Mutating a minibinder against a Lachnospiraceae flavodoxin

This site on a Lachnospiraceae flavodoxin poses a mixed chemical problem: its loops present aromatic and aliphatic side chains among polar groups, with charged residues close by. A binder has to cover the greasy parts while compensating for the water it strips from the rest. Ours is a helical minibinder of 82 residues. All structures, and all judgments of whether binding rises, falls or holds, are computed rather than measured.

Target: MSTCIVYYSKHHENTKKVLDAIKAVDSDVVLIDSTQKREADLHGYDRIGFASGIYYSKFAEQILNFAKINLPPQKDVFYIATSGNPLKRYFDSIAEIAEDKQCNELGRFQCKGFDTFGPFKLVGGIQKGHPTEDEITDAVEFYKSL

Starting binder: GMTEEEMVEFFSREIRIAMREVERNLLSRFREDYEEILRNAEKAMARRDAIDAYNNVMALRYLLIDILKRKAYNRAHGIENQ

Predicted complex (target, then binder):
């Protein structure tokens, strides 16, 4: 089974930490950094994941644009989000794109990530230690269950 | 800068302001989204968690933006707000 995960991870690498754990248990997964590539041929993958932090209540624009351009129709897809405040609505943006292309959603997973913004990045005593080891384990189990 | 407790107090006030704004504008299609955020915001305030409080201020503000966009769409298409 051939899987790729297109991702956007910038501040504090929250999304990347989750994906590194997935790569550790499935070394054949292909990780595509959406900041490095705007286009890729995804037709050869059986499953296509989209992984992102949440910006303005949506997946990163880099992920949304990548999906619009590159996601083939009728593919199996799954979504991974990290945010300071996980909410069900945060998947609406990416899910709408995949639905418009008649893709089949295999699942969605989200957890807390260490969410930084200017006032808090210099205050070490407010950090919550997310994503925790348990949250990362849950993400790996989510991936394995696809 | 601000102490952690001062940040909690500030963001708690901002949560309450944002909740009033959402409630004034709420449409039925956004009720579940609002209720999910409301539960999280109440937990953040009870826990005195400044980061969670800030995150909930932003979640409420972006929900309000989406509600207002839907109202503008409804006006443009002759759809009644619910």
């Amino acid at each position: 089974m051939s899987t790729c995960i297109v991702y956007y991870s910038k501040h504090h690498e929250n999304t990347k930490k989750v994906l590194d754990a997935i790569k550790a248990v499935d070394s054949d997964v292909v990780l595509i950094d959406s900041t490095q590539k705007r286009e890729a041929d995804l037709h050869g993958y059986d499953r296509i994941g989209f992984a992102s932090g949440i910006y303005y209540s949506k997946f990163a624009e880099q992920i949304l644009n990548f999906a619009k351009i590159n996601l083939p129709p009728q593919k199996d897809v799954f979504y991974i989000a990290t945010s300071g405040n996980p909410l069900k609505r945060y998947f609406d943006s990416i899910a709408e794109i995949a639905e418009d292309k008649q893709c089949n959603e295999l699942g969605r997973f989200q957890c807390k990530g260490f969410d930084t913004f200017g006032p808090f990045k210099l205050v070490g005593g407010i950090q919550k230690g997310h994503p925790t080891e348990d949250e990362i384990t849950d993400a790996v189990e989510f991936y394995k269950s696809l | 800068g601000m102490t952690e407790e001062e940040m909690v107090e500030f963001f708690s006030r901002e949560i309450r302001i944002a909740m009033r704004e959402v409630e004034r504008n709420l449409l039925s299609r956004f009720r579940e989204d609002y209720e999910e955020i409301l539960r999280n915001a109440e937990k953040a305030m009870a826990r005195r968690d400044a980061i969670d409080a800030y995150n909930n201020v932003m979640a409420l503000r972006y929900l309000l933006i989406d509600i207002l966009k839907r109202k503008a769409y409804n006006r443009a298409h002759g759809i009644e707000n619910q």

Each step mutates the running best, initially the starting binder.

1. I51M changes an isoleucine in the binder's third helix that rests on target Phe120 and Ile126. With I51M, the binder is predicted to hold the target about as firmly. Methionine reaches the same partners, so one greasy chain apparently substitutes for another. Ile51 stays.

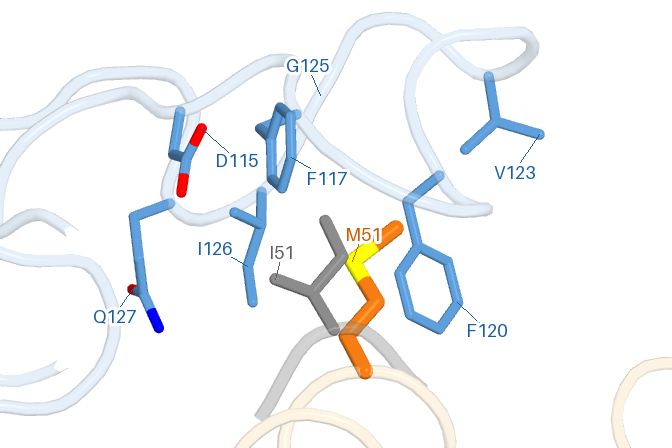
I51M, with the old side chain gray, the new one orange, and target residues including Phe120 and Ile126 blue. Throughout, dashed lines are the polar contacts of just the one model drawn; a bond that most other predictions lack is treated as absent in the text.

2. N55F replaces a third-helix asparagine lying against target Gly84 and Asn85. Were the binder to take on N55F, the expected result would be a large improvement in binding. The ring keeps both contacts and adds target Ile126, while binder Asn40 and Asn56 lose their hydrogen bonds to target Asn85. Extra nonpolar burial probably outweighs that loss. N55F is carried forward.

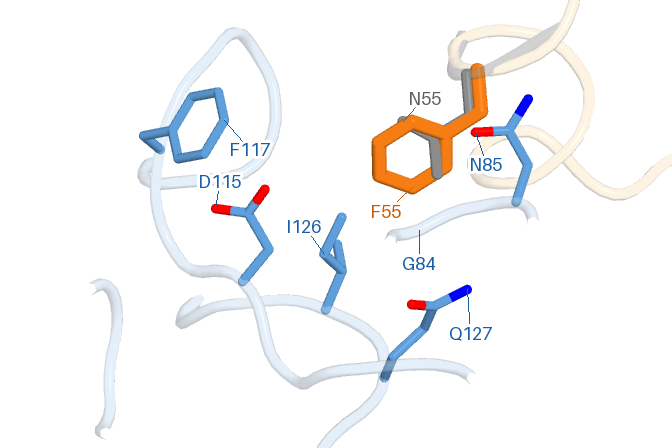
N55F beside target Gly84, Asn85 and Ile126.

3. A50L enlarges a third-helix alanine that just grazes target Phe120. In silico, the variant's affinity is on par with the running best. Leucine reaches target Val123, binder Ile51 and Phe55 gain target Phe114, and binder Asn40 regains its bond to target Asn85. Phe55 leaves target Ile126, however, perhaps offsetting the gains. Ala50 stays.

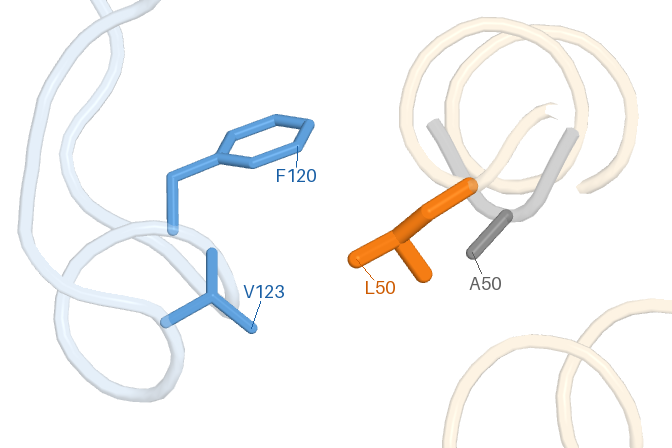
A50L beside target Phe120 and Val123.

4. F55Y adds a hydroxyl to the ring against target Gly84, Asn85 and Ile126, while L63D replaces a third-helix leucine brushing target Arg89. Applied to the running best, the pair strongly disfavors predicted binding and is dropped. No reliable complex emerges. Burying the hydroxyl could be costly, as could exchanging leucine for a poorer helix former.

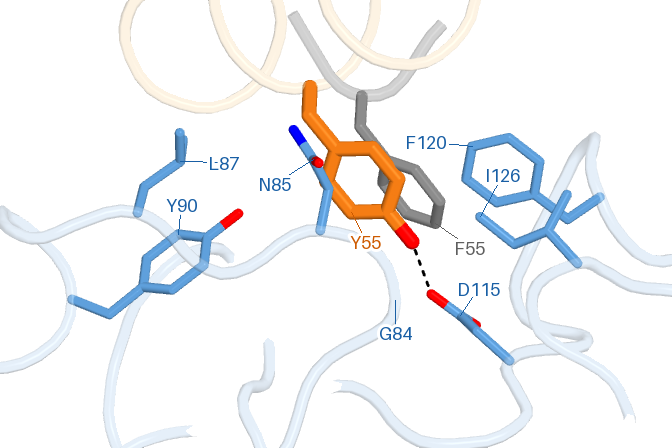
F55Y near target Gly84, Asn85 and Ile126.

5. I51L moves the branch point of the side chain touching target Phe120 and Ile126. Honestly, the modelled mutant looks like a wash, and Ile51 stays. Leucine retains only Phe120, and binder Phe55 trades target Ile126 for Phe114. Covering Phe120 seems to matter more than exact shape.

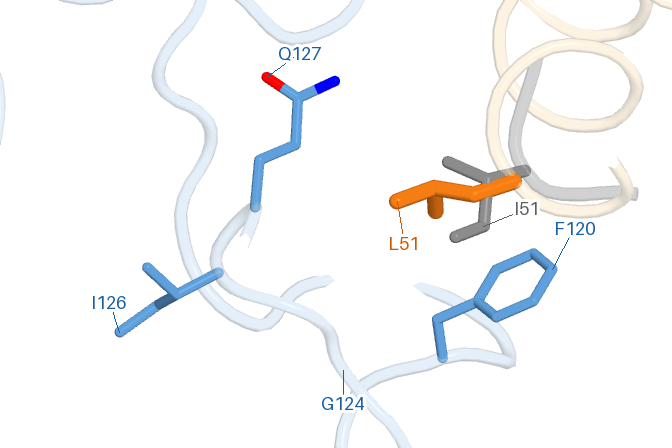
I51L near target Phe120 and Ile126.

6. A59W puts an indole on the third helix, where alanine lightly touches target Asn85, Leu87 and Tyr90. With A59W, the binder is predicted to hold the target far less firmly, so the mutation is discarded. There is no dependable docked structure, but I suspect tryptophan is too large for the space.

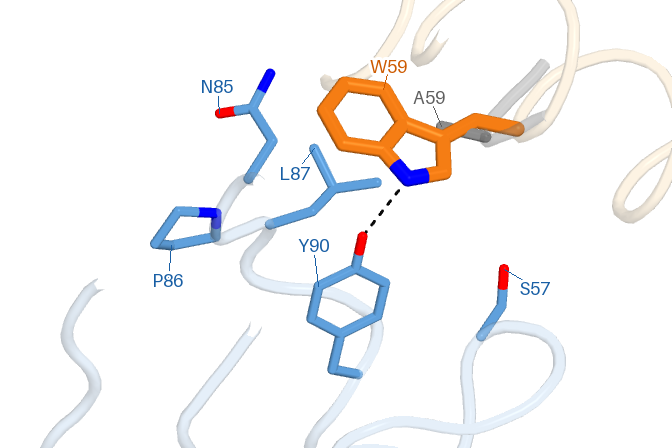
A59W among target Asn85, Leu87 and Tyr90.

7. E36Y replaces a second-helix glutamate that lies against target Leu87 and Lys88 and hydrogen-bonds to the Lys88 backbone. Alongside it, D52E lengthens a third-helix aspartate now only skimming target Lys112 and Gln127. Were the binder to adopt both, we would expect a large loss of binding, and neither is kept. Its placement becomes uncertain. Losing the backbone bond is a plausible cause, though the mutations cannot be separated here.

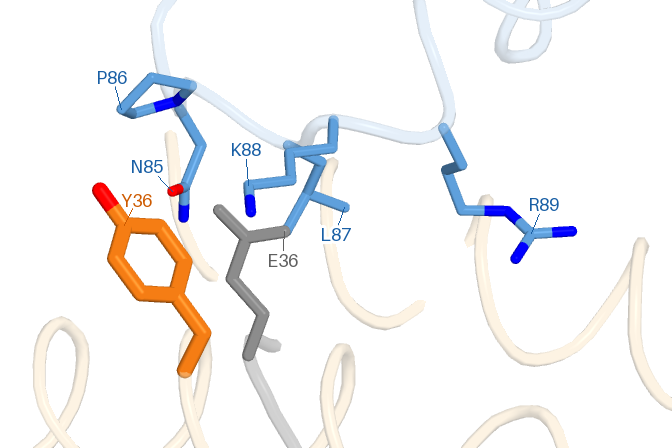
E36Y beside target Leu87 and Lys88.

8. Y54R replaces a third-helix ring resting on target Pro119 and Phe120, and L63Y enlarges the leucine near target Arg89. Computed affinity falls far below the running best, which stands. No convincing arrangement is found. Arginine may suit that nonpolar patch poorly, but binder Tyr63 could also be responsible.

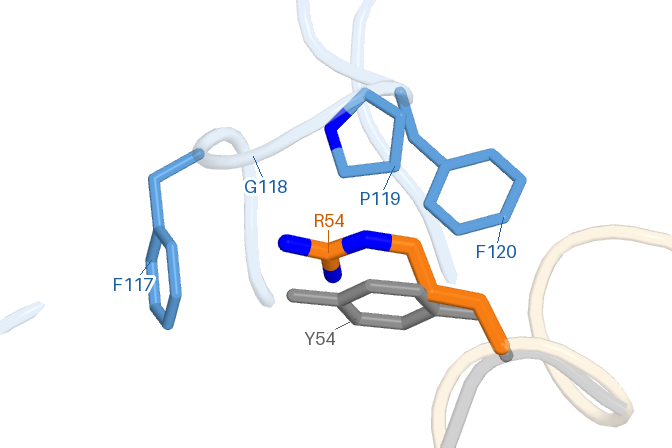
Y54R, overlaid on the earlier design's pose, near target Pro119 and Phe120.

9. Y62V shrinks a third-helix residue contacting target Tyr56, while L63Q makes its neighbor, at the fringe of target Arg89, polar. Applied to the running best, they heavily disfavor modelled binding and are set aside. The contacts cannot be read reliably. Valine's weak helix preference or the loss of leucine's hydrophobic bulk might unsettle the binder.

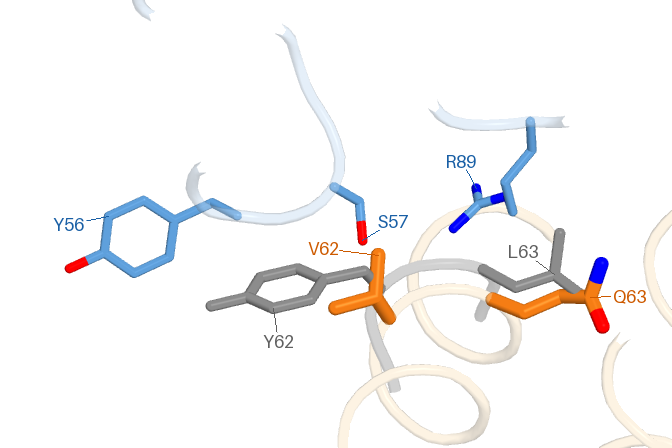
Y62V and L63Q with target Tyr56, Ser57 and Arg89.

10. I51T puts a small polar residue where isoleucine covers target Phe120 and Ile126, and D66F replaces a third-helix aspartate salt-bridged to target Arg89. Frankly, the prediction looks like a big step backward, and both are dropped. No clear binding mode remains. Reduced nonpolar cover, the missing charge pair, or both could explain it.

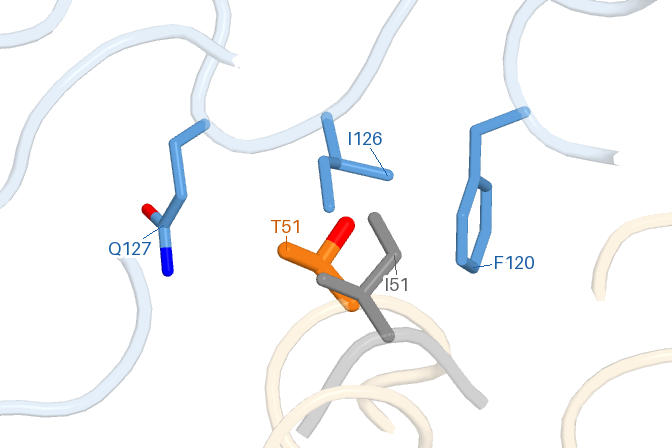
I51T near target Phe120, Ile126 and Gln127.

11. F11V trims a first-helix residue touching target Pro119, while N40D charges a second-helix asparagine grazing target Pro86 and Leu87. With both, the binder is expected to grip far less firmly, so neither is retained. The model finds no trustworthy placement. Valine may leave a cavity, or aspartate may sit badly near backbone carbonyls.

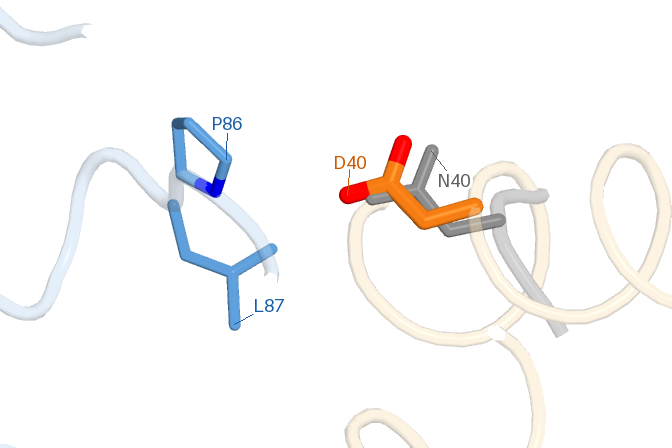
N40D, overlaid on the earlier design's pose, beside target Pro86 and Leu87.

12. F55L replaces the ring against target Gly84, Asn85 and Ile126, and Y62F removes the hydroxyl from the ring on target Tyr56. Were the binder to take on both, predicted binding would hardly change, so the running best stands. Binder Leu55 keeps Asn85 and Ile126, and binder Phe62 keeps Tyr56. Position 55 seems to need hydrophobicity more than aromaticity.

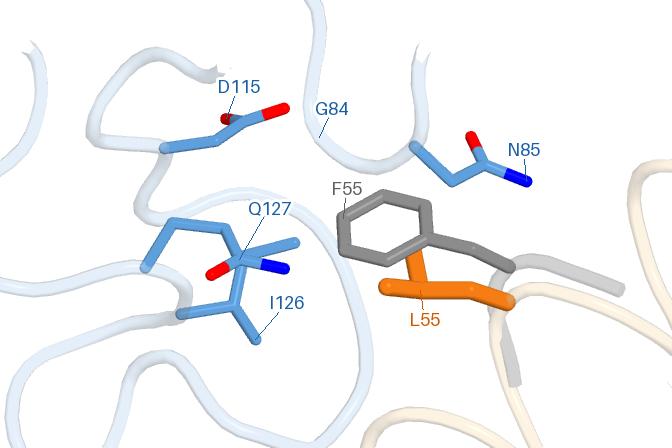
F55L beside target Gly84, Asn85 and Ile126.

13. E36G removes the side chain that lies along target Leu87 and Lys88 and bonds to the latter's backbone. In silico, affinity declines sharply, and Glu36 stays. There is no credible complex to inspect, but this mutation comes alone. The lost contacts probably matter, and glycine may also loosen the helix.

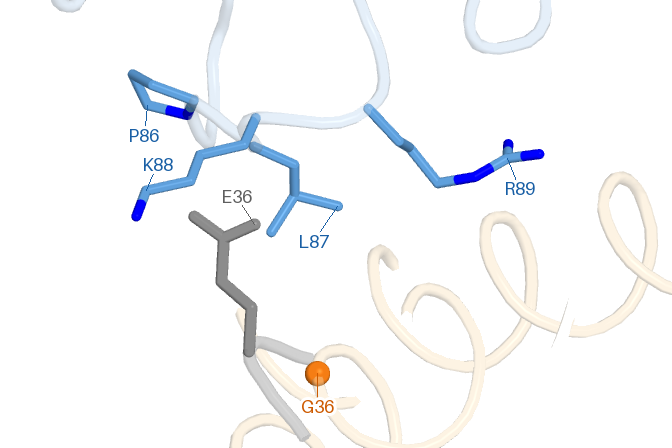
E36G near target Leu87 and Lys88.

14. F55L again replaces the ring on target Gly84, Asn85 and Ile126, now with D66E lengthening the acid paired with target Arg89. Applied to the running best, this combination strongly disfavors computed binding and is rejected. The docking is unresolved. Since Leu55 is tolerated in step 12, suspicion falls on Glu66, whose extra methylene may misplace the charge.

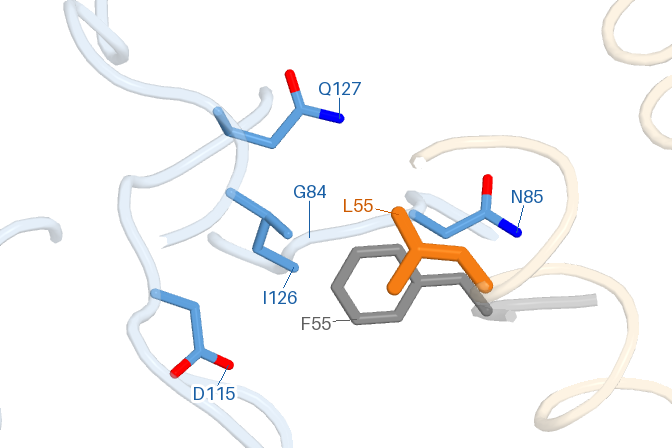
F55L with target Asn85, Asp115 and Ile126.

15. Y62N swaps the ring against target Tyr56 for a small amide. Honestly, the modelled mutant looks no better or worse, and Tyr62 stays. Asparagine still touches Tyr56, while binder Phe55 shifts from target Ile126 to Phe114. The ring appears dispensable, so its loss alone is unlikely to explain step 9.

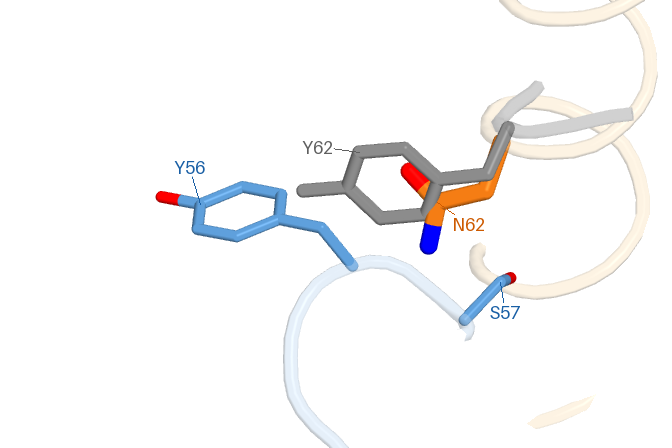
Y62N beside target Tyr56 and Ser57.

16. Y54F removes the hydroxyl from the ring on target Pro119 and Phe120, and A59D replaces the alanine skimming target Asn85, Leu87 and Tyr90. With both, the binder is predicted to hold the target more firmly, and they are carried forward. Binder Phe54 keeps its partners, while Asp59 hydrogen-bonds to target Asn85 and Tyr90 and nestles against Leu87 and Tyr90. Binder Asn40 gains a bond to the target Pro86 backbone. Binder Phe55 trades target Asn85 and Ile126 for Phe114, and binder Glu36 loses its packing against target Lys88. A compact acceptor meeting nearby donors is an attractive explanation, but neither mutation is tested alone.

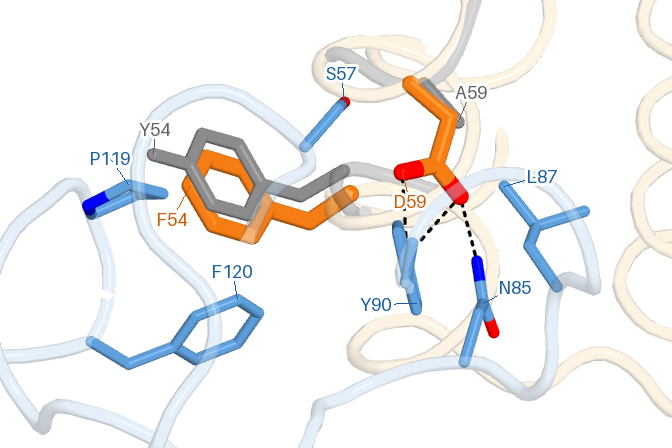
A59D and Y54F with target Asn85, Tyr90, Pro119 and Phe120.

The best design overall carries Y54F, N55F and A59D. It is predicted to bind far better than the start, through a well-defined interface.

Final binder: GMTEEEMVEFFSREIRIAMREVERNLLSRFREDYEEILRNAEKAMARRDAIDAFFNVMDLRYLLIDILKRKAYNRAHGIENQ

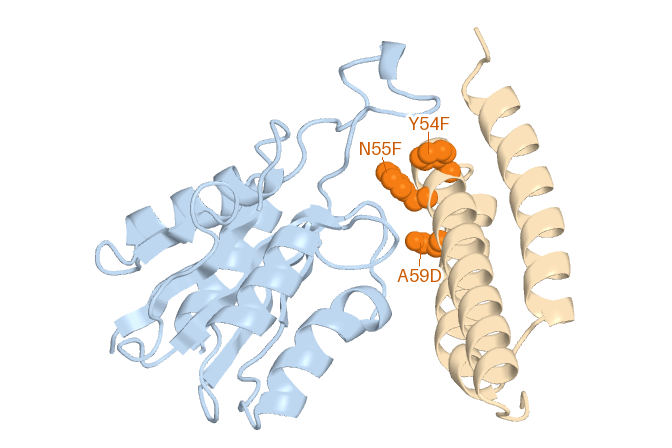
The final complex, with the target pale blue, the binder pale orange, and the side chains changed by Y54F, N55F and A59D as orange spheres.

The predictions favor nonpolar cover over target Gly84, Phe114, Pro119 and Phe120, supplied by binder Met7, Phe11, Ala50, Ile51, Phe54 and Phe55. The clearest gain comes from phenylalanine at binder position 55, where leucine also seems acceptable. Position 51 accepts methionine or leucine, and positions 50 and 62 allow some latitude.

On the polar side, they favor precisely placed acids: binder Glu36 at the target Lys88 backbone, Asp59 at target Asn85 and Tyr90, and Asp66 at target Arg89. Binder Asp33 and Asp52 add salt bridges to target Arg89 and Lys112, respectively, although Asp33 sits near the like charge of target Asp92.

They argue against tryptophan at binder position 59 and glycine at 36. Less certainly, because the evidence comes from paired mutations, they discourage replacing Leu63 or Asp66, adding polarity at 51, 54 or 55, and combining F11V with N40D or E36Y with D52E.